# Substitutions in a minibinder for a bacterial endonuclease/exonuclease/phosphatase domain

A tryptophan on one helix of the target is the most distinctive residue of the site, which also takes in several β-strands and a second helix. The target is a bacterial endonuclease/exonuclease/phosphatase domain-containing protein, and the binder is a 70-residue minibinder. All structures and effects described here come from comparing computed models, and none has been measured.

Target sequence: MKIASFNINGIKARTPALLEWLKEAKPDVALLQEIKSVDEAFPREIFEELGYNVETHGQKSFNGVAILSKYPLREIERGLPGDKSDEQARWIEATICLPHEIKICCLYLPNGNPLPGPKYDYKLEWMDRLYNRAKELISSEKPSLMAGDFNIIPQAEDAASPKTG

Starting binder sequence: MLILPPEPDGPRRYLLIFAAASSSSSSSSIASLDFDVLEDGRVRYRVSVDTLDDDGRWTEAEEEEGEVRR

In the starting model, the binder's second strand pairs through its backbone with target S144, M146 and G148, and its third strand with target M1, I3 and S5. Binder I30, D50 and W58 meet the tryptophan, target W21. Each variant is made from and compared with the reference, meaning the best design up to that point.

## Y14->A, D36->E and D50->E

Predicted affinity for this variant stays about the same, and the starting design remains the reference. Binder A14 loses the tyrosine's packing on target P143 but keeps the backbone pairing with S144. Binder E50, like the aspartate, hydrogen-bonds to target W21 and rests against it, while position 36 gives up only a marginal contact with target M1. The preserved backbone pairing may explain the tolerance.

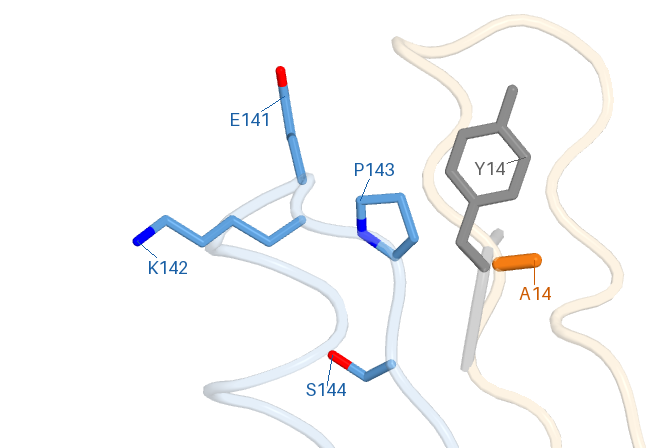
Y14->A beside target E141, K142, P143 and S144, with the old side chain in gray, the new one in orange and target residues in blue. Dashes in these pictures mark polar contacts in a single prediction; the text follows the consensus of the predictions, so the two can differ.

## R12->D

Should R12->D be made, recognition of the target is predicted to improve. The arginine, in a binder loop, has no stable contact, whereas the aspartate just reaches target E141, K142 and P143. Binder R13 now lies against E141, and the Y14 backbone gains an extra hydrogen bond to target S144. An acid may sit more easily than an arginine near K142, helping the loop settle, although no salt bridge from D12 appears. The substitution is carried forward.

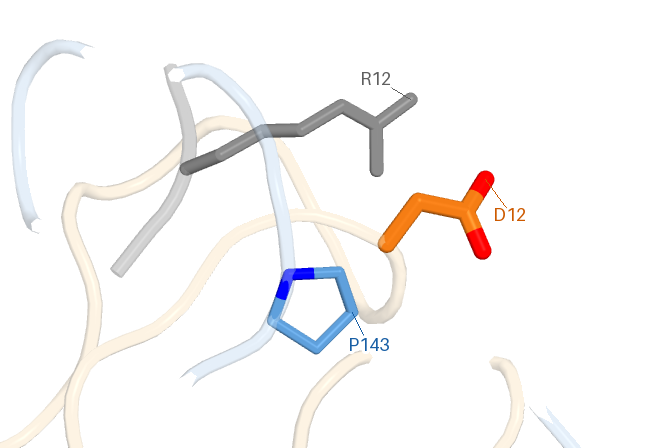
R12->D near target P143, with the old binder superposed on the new pose.

## L15->R, I30->L, A31->G and F35->M

Within the binder, these changes greatly decrease predicted affinity, and the complex can no longer be modelled reliably. In the reference, binder L15 sits among target A134, I138, S144, L145 and M146, I30 lies against target F6 and W21, and F35 covers target M1 and L145. Placing a charged arginine in the largely nonpolar surroundings of position 15 is a plausible cause, but its effect cannot be separated from the others.

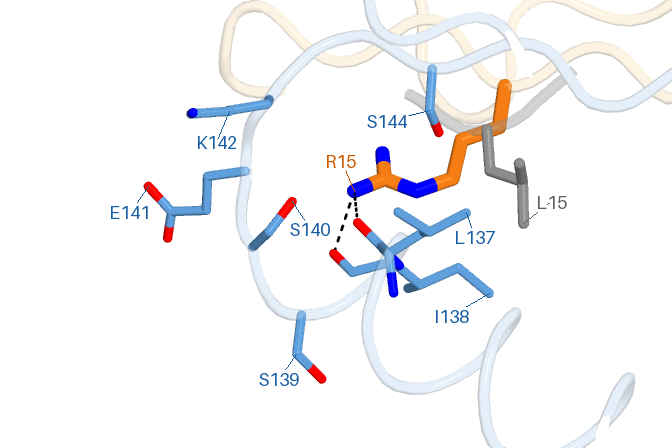
L15->R with target L137, I138, S139, S140, E141, K142 and S144.

## R13->K, S32->D, D34->E and D50->N

Predicted affinity for this variant is essentially unchanged, and the reference stands. Binder K13 forms a salt bridge with target E141, and D32 rests on target K2, A4 and W21 where the serine only grazed them. In exchange, E34 largely withdraws from K2, and N50 lies against W21 without the hydrogen bond. These gains and losses may cancel, or each may matter little.

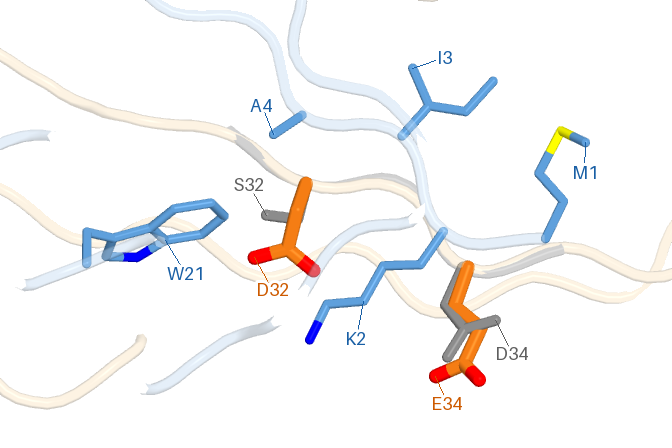
S32->D and D34->E with target M1, K2, I3, A4 and W21.

## Y14->H

Should Y14->H be made, recognition is expected to deteriorate. The histidine keeps the backbone pairing with target S144 but leaves P143 for E141. Binder R13 loses its packing on E141, and binder L15 and I17 lose theirs on target M146. Because alanine was tolerated here in an earlier combination, the disturbance of these neighbors may matter more than the loss of P143 alone.

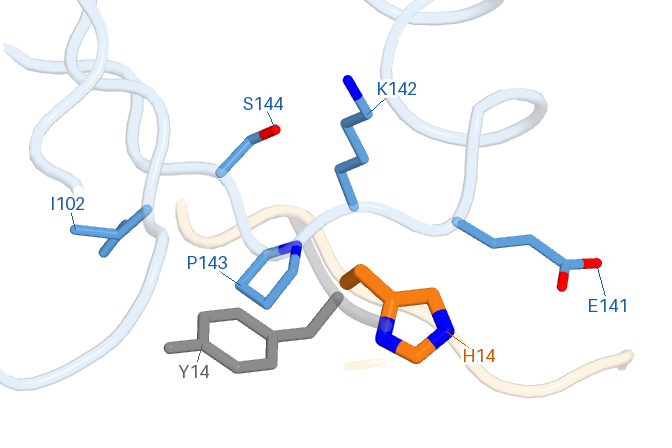
Y14->H with target I102, E141, K142, P143 and S144.

## L52->F

Within the binder, the L52->F change decreases predicted affinity. The leucine only brushes target R14 and A17, whereas the larger ring makes firm contact with A17. Elsewhere, binder F18 gains backbone pairing with target G148, and binder Y14 loses its extra hydrogen bond to S144. The contacts offer no clear explanation for the decline.

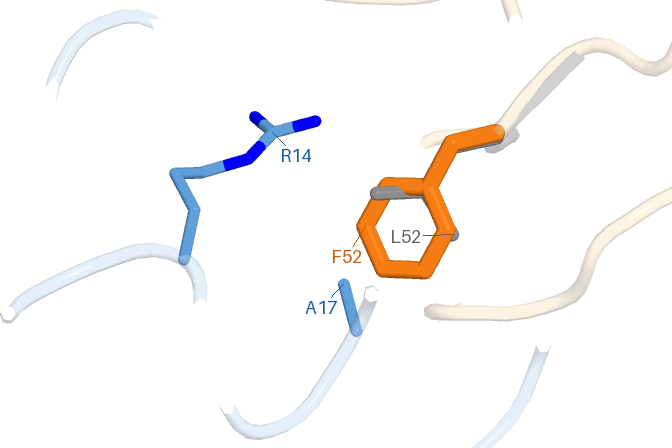
L52->F with target R14 and A17.

## A31->G, L33->N and D50->E

Predicted affinity for this variant goes down sharply, and no dependable binding mode emerges. In the reference, binder A31 and L33 pair through their backbones with target S5 and I3. Glycine and asparagine both favor strand structure less than leucine does, so the paired segment may be destabilized. D50->E was tolerated earlier, which directs suspicion to the other two substitutions without distinguishing between them.

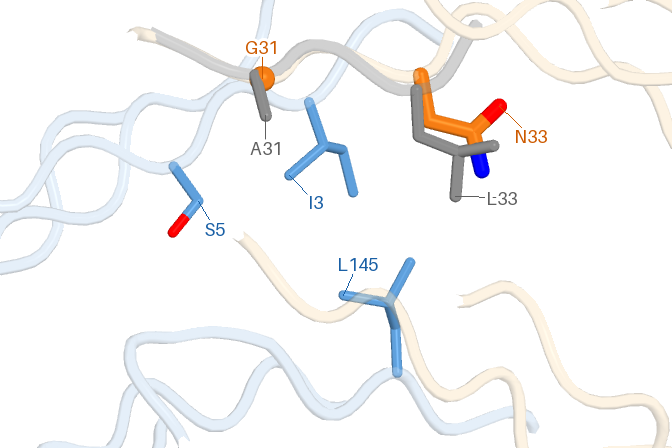
L33->N and A31->G with target I3, S5 and L145.

## P5->I, E7->N and A20->Q

Should these substitutions be made, recognition is predicted to improve. None of the original residues holds a lasting contact. Binder I5 now lies against target I138, N7 hydrogen-bonds to the backbone of the same residue, and Q20 lightly touches target S5 and G148. The binder's N-terminal segment thus engages the helix bearing I138, a likely source of the gain, although no substitution is isolated. All three enter the reference.

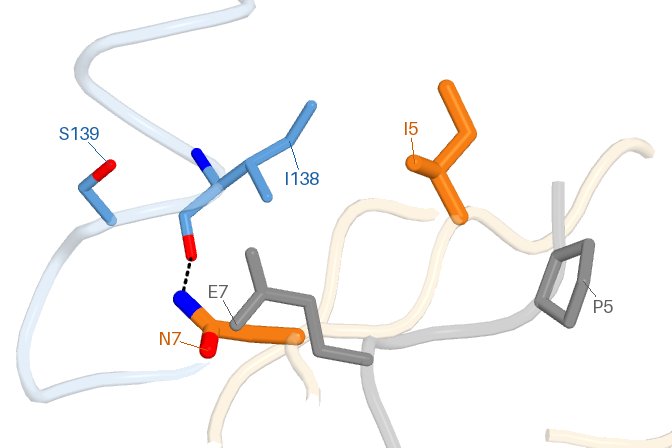
E7->N and P5->I with target I138 and S139.

## I5->Y, L15->V and L33->V

Within the binder, these changes lower predicted affinity. Y5 still rests on target I138, and V33 still pairs with target I3. Binder V15 reaches L137 and I138 but loses the leucine's contacts with target A134, S144, L145 and M146, and binder I17 also leaves M146. Valine may be too short to span the space between the target's helix and strand.

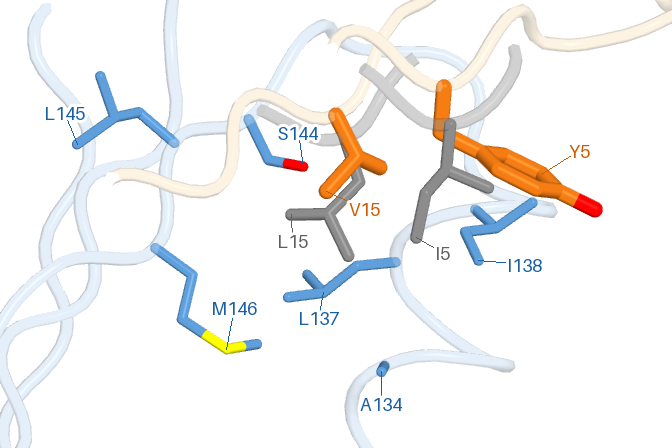
L15->V and I5->Y with target A134, L137, I138, S144, L145 and M146.

## P6->K, I17->F and F18->L

Predicted affinity for this variant falls steeply. Binder I17 lies against target M146 and F150, whereas F17 only skims M146. Binder L18 keeps the contact with target A147 but loses the backbone pairing with M146, and K6 drops a faint contact with target I138. Binder L15 and F35 lose packing too. The middle of the second strand appears sensitive to shape, since nonpolar replacements do not preserve its fit.

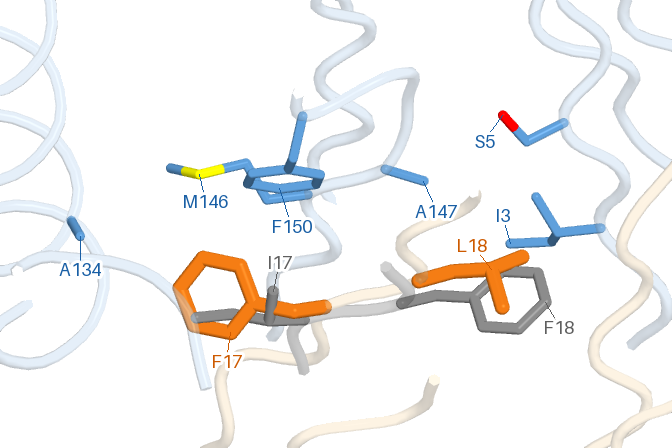
F18->L and I17->F with target I3, S5, A134, M146, A147 and F150.

## F18->H

Should F18->H be made, recognition is expected to deteriorate severely. The phenylalanine rests on target A147 and pairs through its backbone with M146, but the histidine holds no stable contact and the binder shifts position. Binder N7, R13 and Y14 lose their contacts with target I138, E141 and P143, respectively. A smaller, polar ring seems unable to anchor the strand on this nonpolar surface.

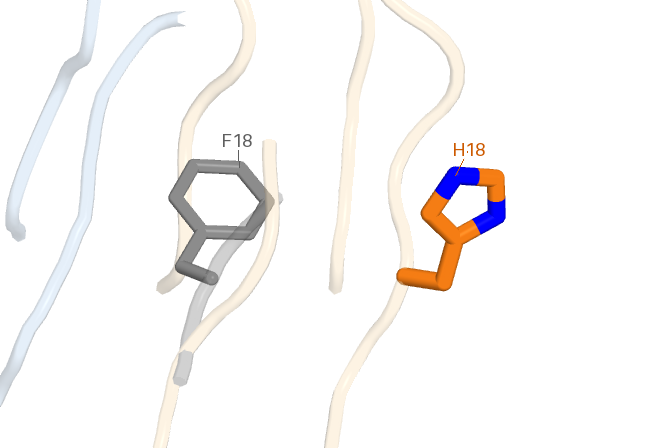
F18->H with the old binder superposed on the new pose and no target residue near enough to be drawn.

## I17->G

Within the binder, the I17->G change greatly decreases predicted affinity. Without a side chain, the position loses target F150 and scarcely meets M146. The effect spreads, as binder L15 and F35 leave target L145 and binder D34 leaves target K2. Isoleucine probably supplies both nonpolar packing and the strand rigidity that glycine lacks.

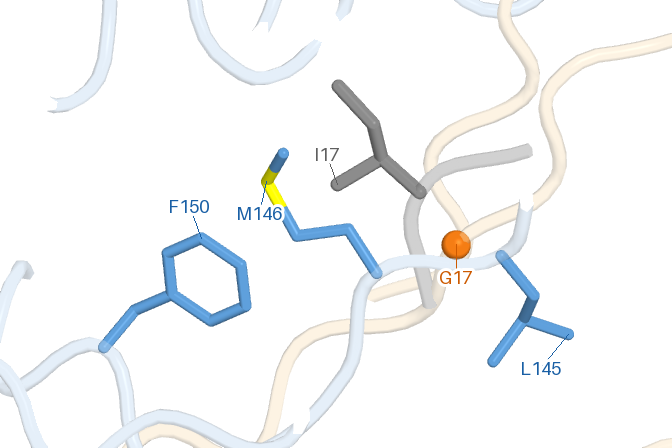
I17->G with target L145, M146 and F150.

## I5->Y, F18->M, F35->L and W58->L

Predicted affinity for this variant goes down by a wide margin. Binder Y5 and M18 retain the contacts of the residues they replace. Binder L35 keeps its backbone pairing but no longer covers target M1, I3 and L145. Binder L58 loses all of the tryptophan's packing on target F6, A17, E20 and W21, along with its hydrogen bond to the A17 backbone. The loss of these two aromatic groups is the likeliest explanation, though neither is tested alone.

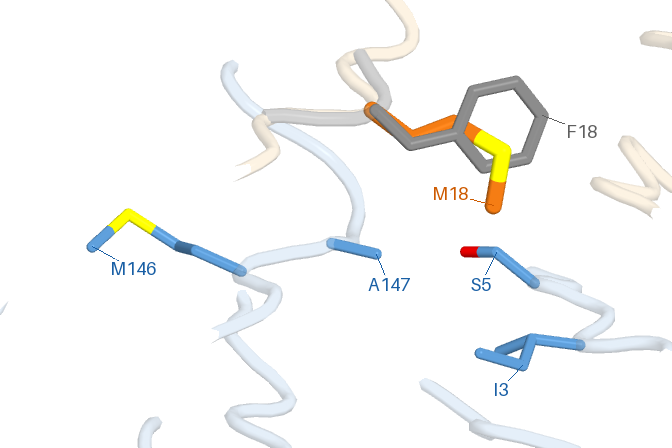
F18->M with target I3, S5, M146 and A147.

## P6->G, A19->Q and A31->G

Should these substitutions be made, recognition is predicted to continue much as before, and the reference is kept. Binder G6 still brushes target I138, Q19 takes over the alanine's contact with target F150, and G31 maintains the pairing with target S5. Glycine can therefore be accommodated at position 31, which makes L33->N the stronger suspect in the earlier variant containing both.

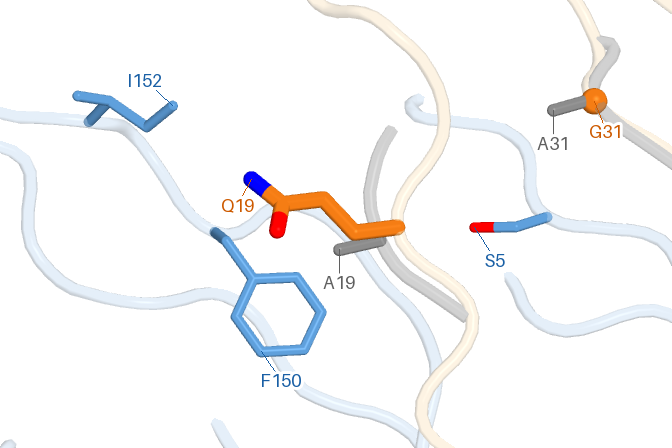
A31->G and A19->Q with target S5, F150 and I152.

## I5->P, D12->S, L33->I and L52->I

Within the binder, these changes sharply reduce predicted affinity. With proline restored at position 5, both its packing and the N7 hydrogen bond to target I138 disappear. Binder S12 keeps only a faint contact with target P143, and binder L15 leaves target L145 and M146. I33 and I52 make the same contacts as the leucines. Reversing changes at two positions associated with earlier gains may account for much of the loss.

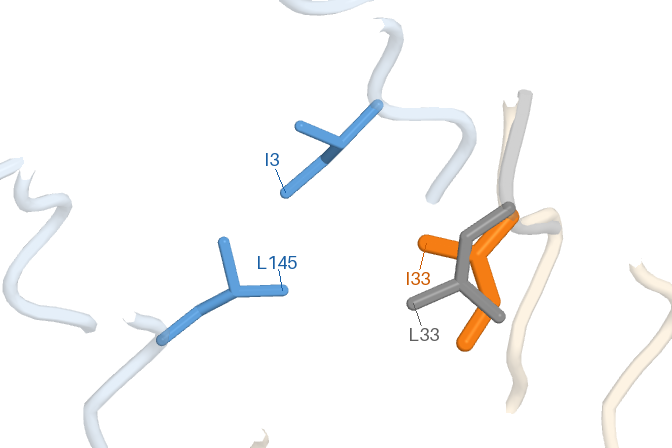
L33->I with target I3 and L145.

## D50->I

Predicted affinity for the D50->I variant stays about the same, so the aspartate is retained. The isoleucine trades a hydrogen bond to target W21 for nonpolar contact with it, and binder L52 settles against target R14 and A17. An indole offers both a hydrogen-bond donor and a broad nonpolar face, which may be why either kind of partner serves.

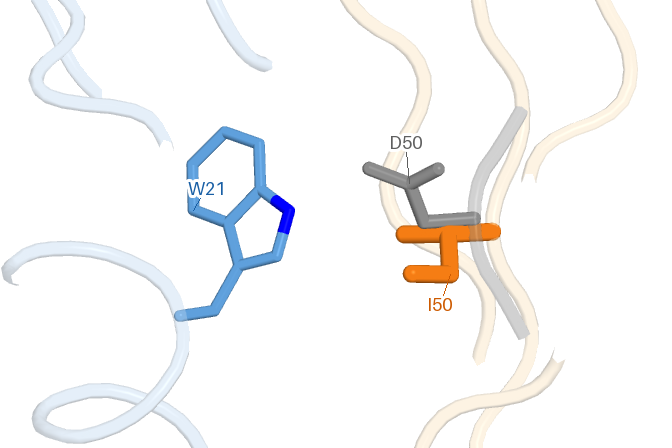
D50->I with target W21.

## Y14->L

Should Y14->L be made, recognition is expected to deteriorate. The leucine preserves the backbone pairing with target S144 but loses P143, and binder L15 leaves target L145. As with histidine, the cost may lie partly in unsettling the adjacent strand residues. The tolerated alanine variant differed at several other positions, so it is not directly comparable.

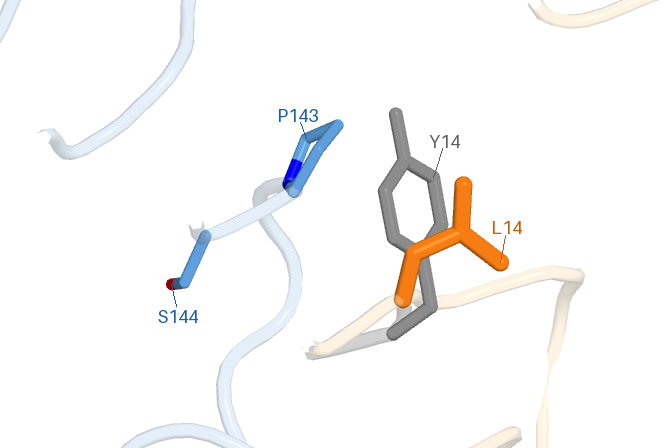
Y14->L with target P143 and S144.

## G10->N, R13->S, S29->I and A31->S

Within the binder, these changes increase predicted affinity. S13 gives up the arginine's salt bridge with target E141 and instead hydrogen-bonds to the backbone of S140 and K142, while N10 comes just within reach of E141. Binder I29 and S31 keep their predecessors' contacts, and Q20 gains backbone pairing with target G148. A short polar side chain may hold this target loop more closely than a long charged one, though the credit cannot be divided. All four substitutions are carried forward.

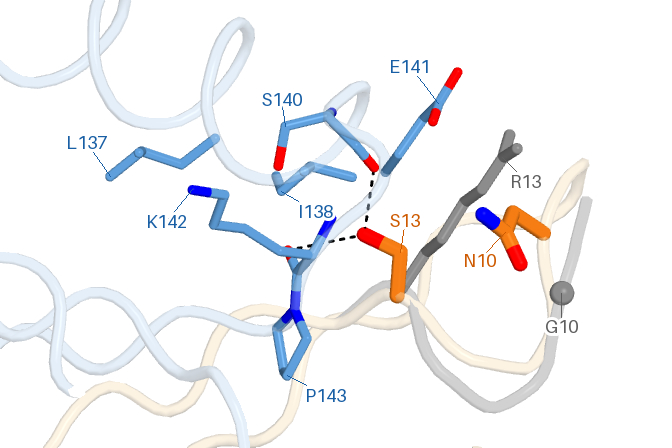
R13->S and G10->N with target L137, I138, S140, E141, K142 and P143.

## I5->Q

Predicted affinity for the I5->Q variant is about unchanged, and the reference stands. The glutamine loses the isoleucine's contact with target A159 but still lies against I138, presumably through its methylene groups. Position 5 thus does not appear to need a fully nonpolar residue.

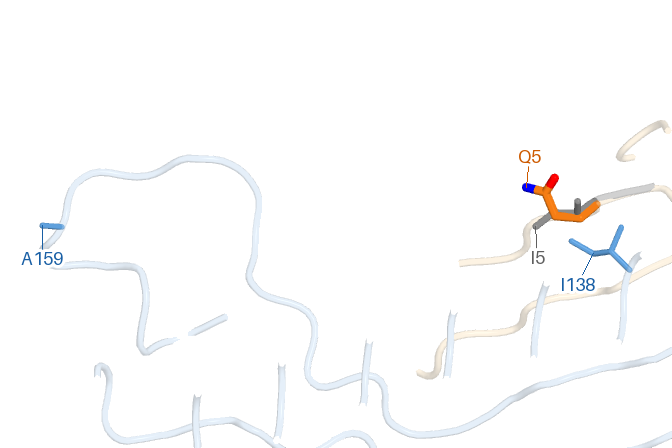
I5->Q with target I138 and A159.

## The resulting design

The best design combines P5->I, E7->N, G10->N, R12->D, R13->S, A20->Q, S29->I and A31->S. Its predicted affinity is far higher than that of the starting binder, and its interface is modelled with confidence.

Final binder sequence: MLILIPNPDNPDSYLLIFAQASSSSSSSIISSLDFDVLEDGRVRYRVSVDTLDDDGRWTEAEEEEGEVRR

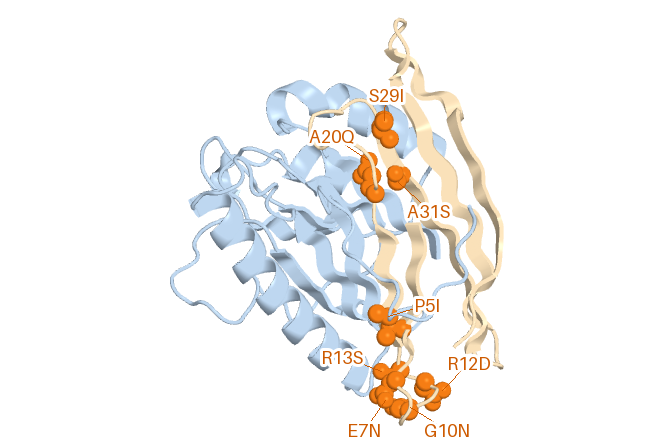
The final complex, with the target in pale blue, the binder in pale orange and side chains that differ from the start as orange spheres.

## What the target wants from a binder

The predictions favor two binder strands paired with the target's backbone, one along S144 to G148 and the other along M1 to S5, supported by closely fitting nonpolar side chains. The clearest evidence is for binder I17, against target M146 and F150, and F18, against target A147. Y14 is preferred to histidine or leucine beside target P143. Combined substitutions also suggest keeping L15 between the target's helix and strand, L33 in the third strand, F35 over target M1, I3 and L145, and W58 beside target F6 and W21.

At the periphery, the models favor aspartate over arginine at binder position 12, short polar residues at 7 and 13 that reach the target's backbone from I138 to K142, and a residue at 5 that can lie against I138. Positions 19, 31 and 50 appear permissive. The predictions argue against glycine at 17, histidine at 18 and phenylalanine at 52 and, less directly, against arginine or valine at 15, asparagine at 33, proline at 5 and smaller replacements for F35 and W58.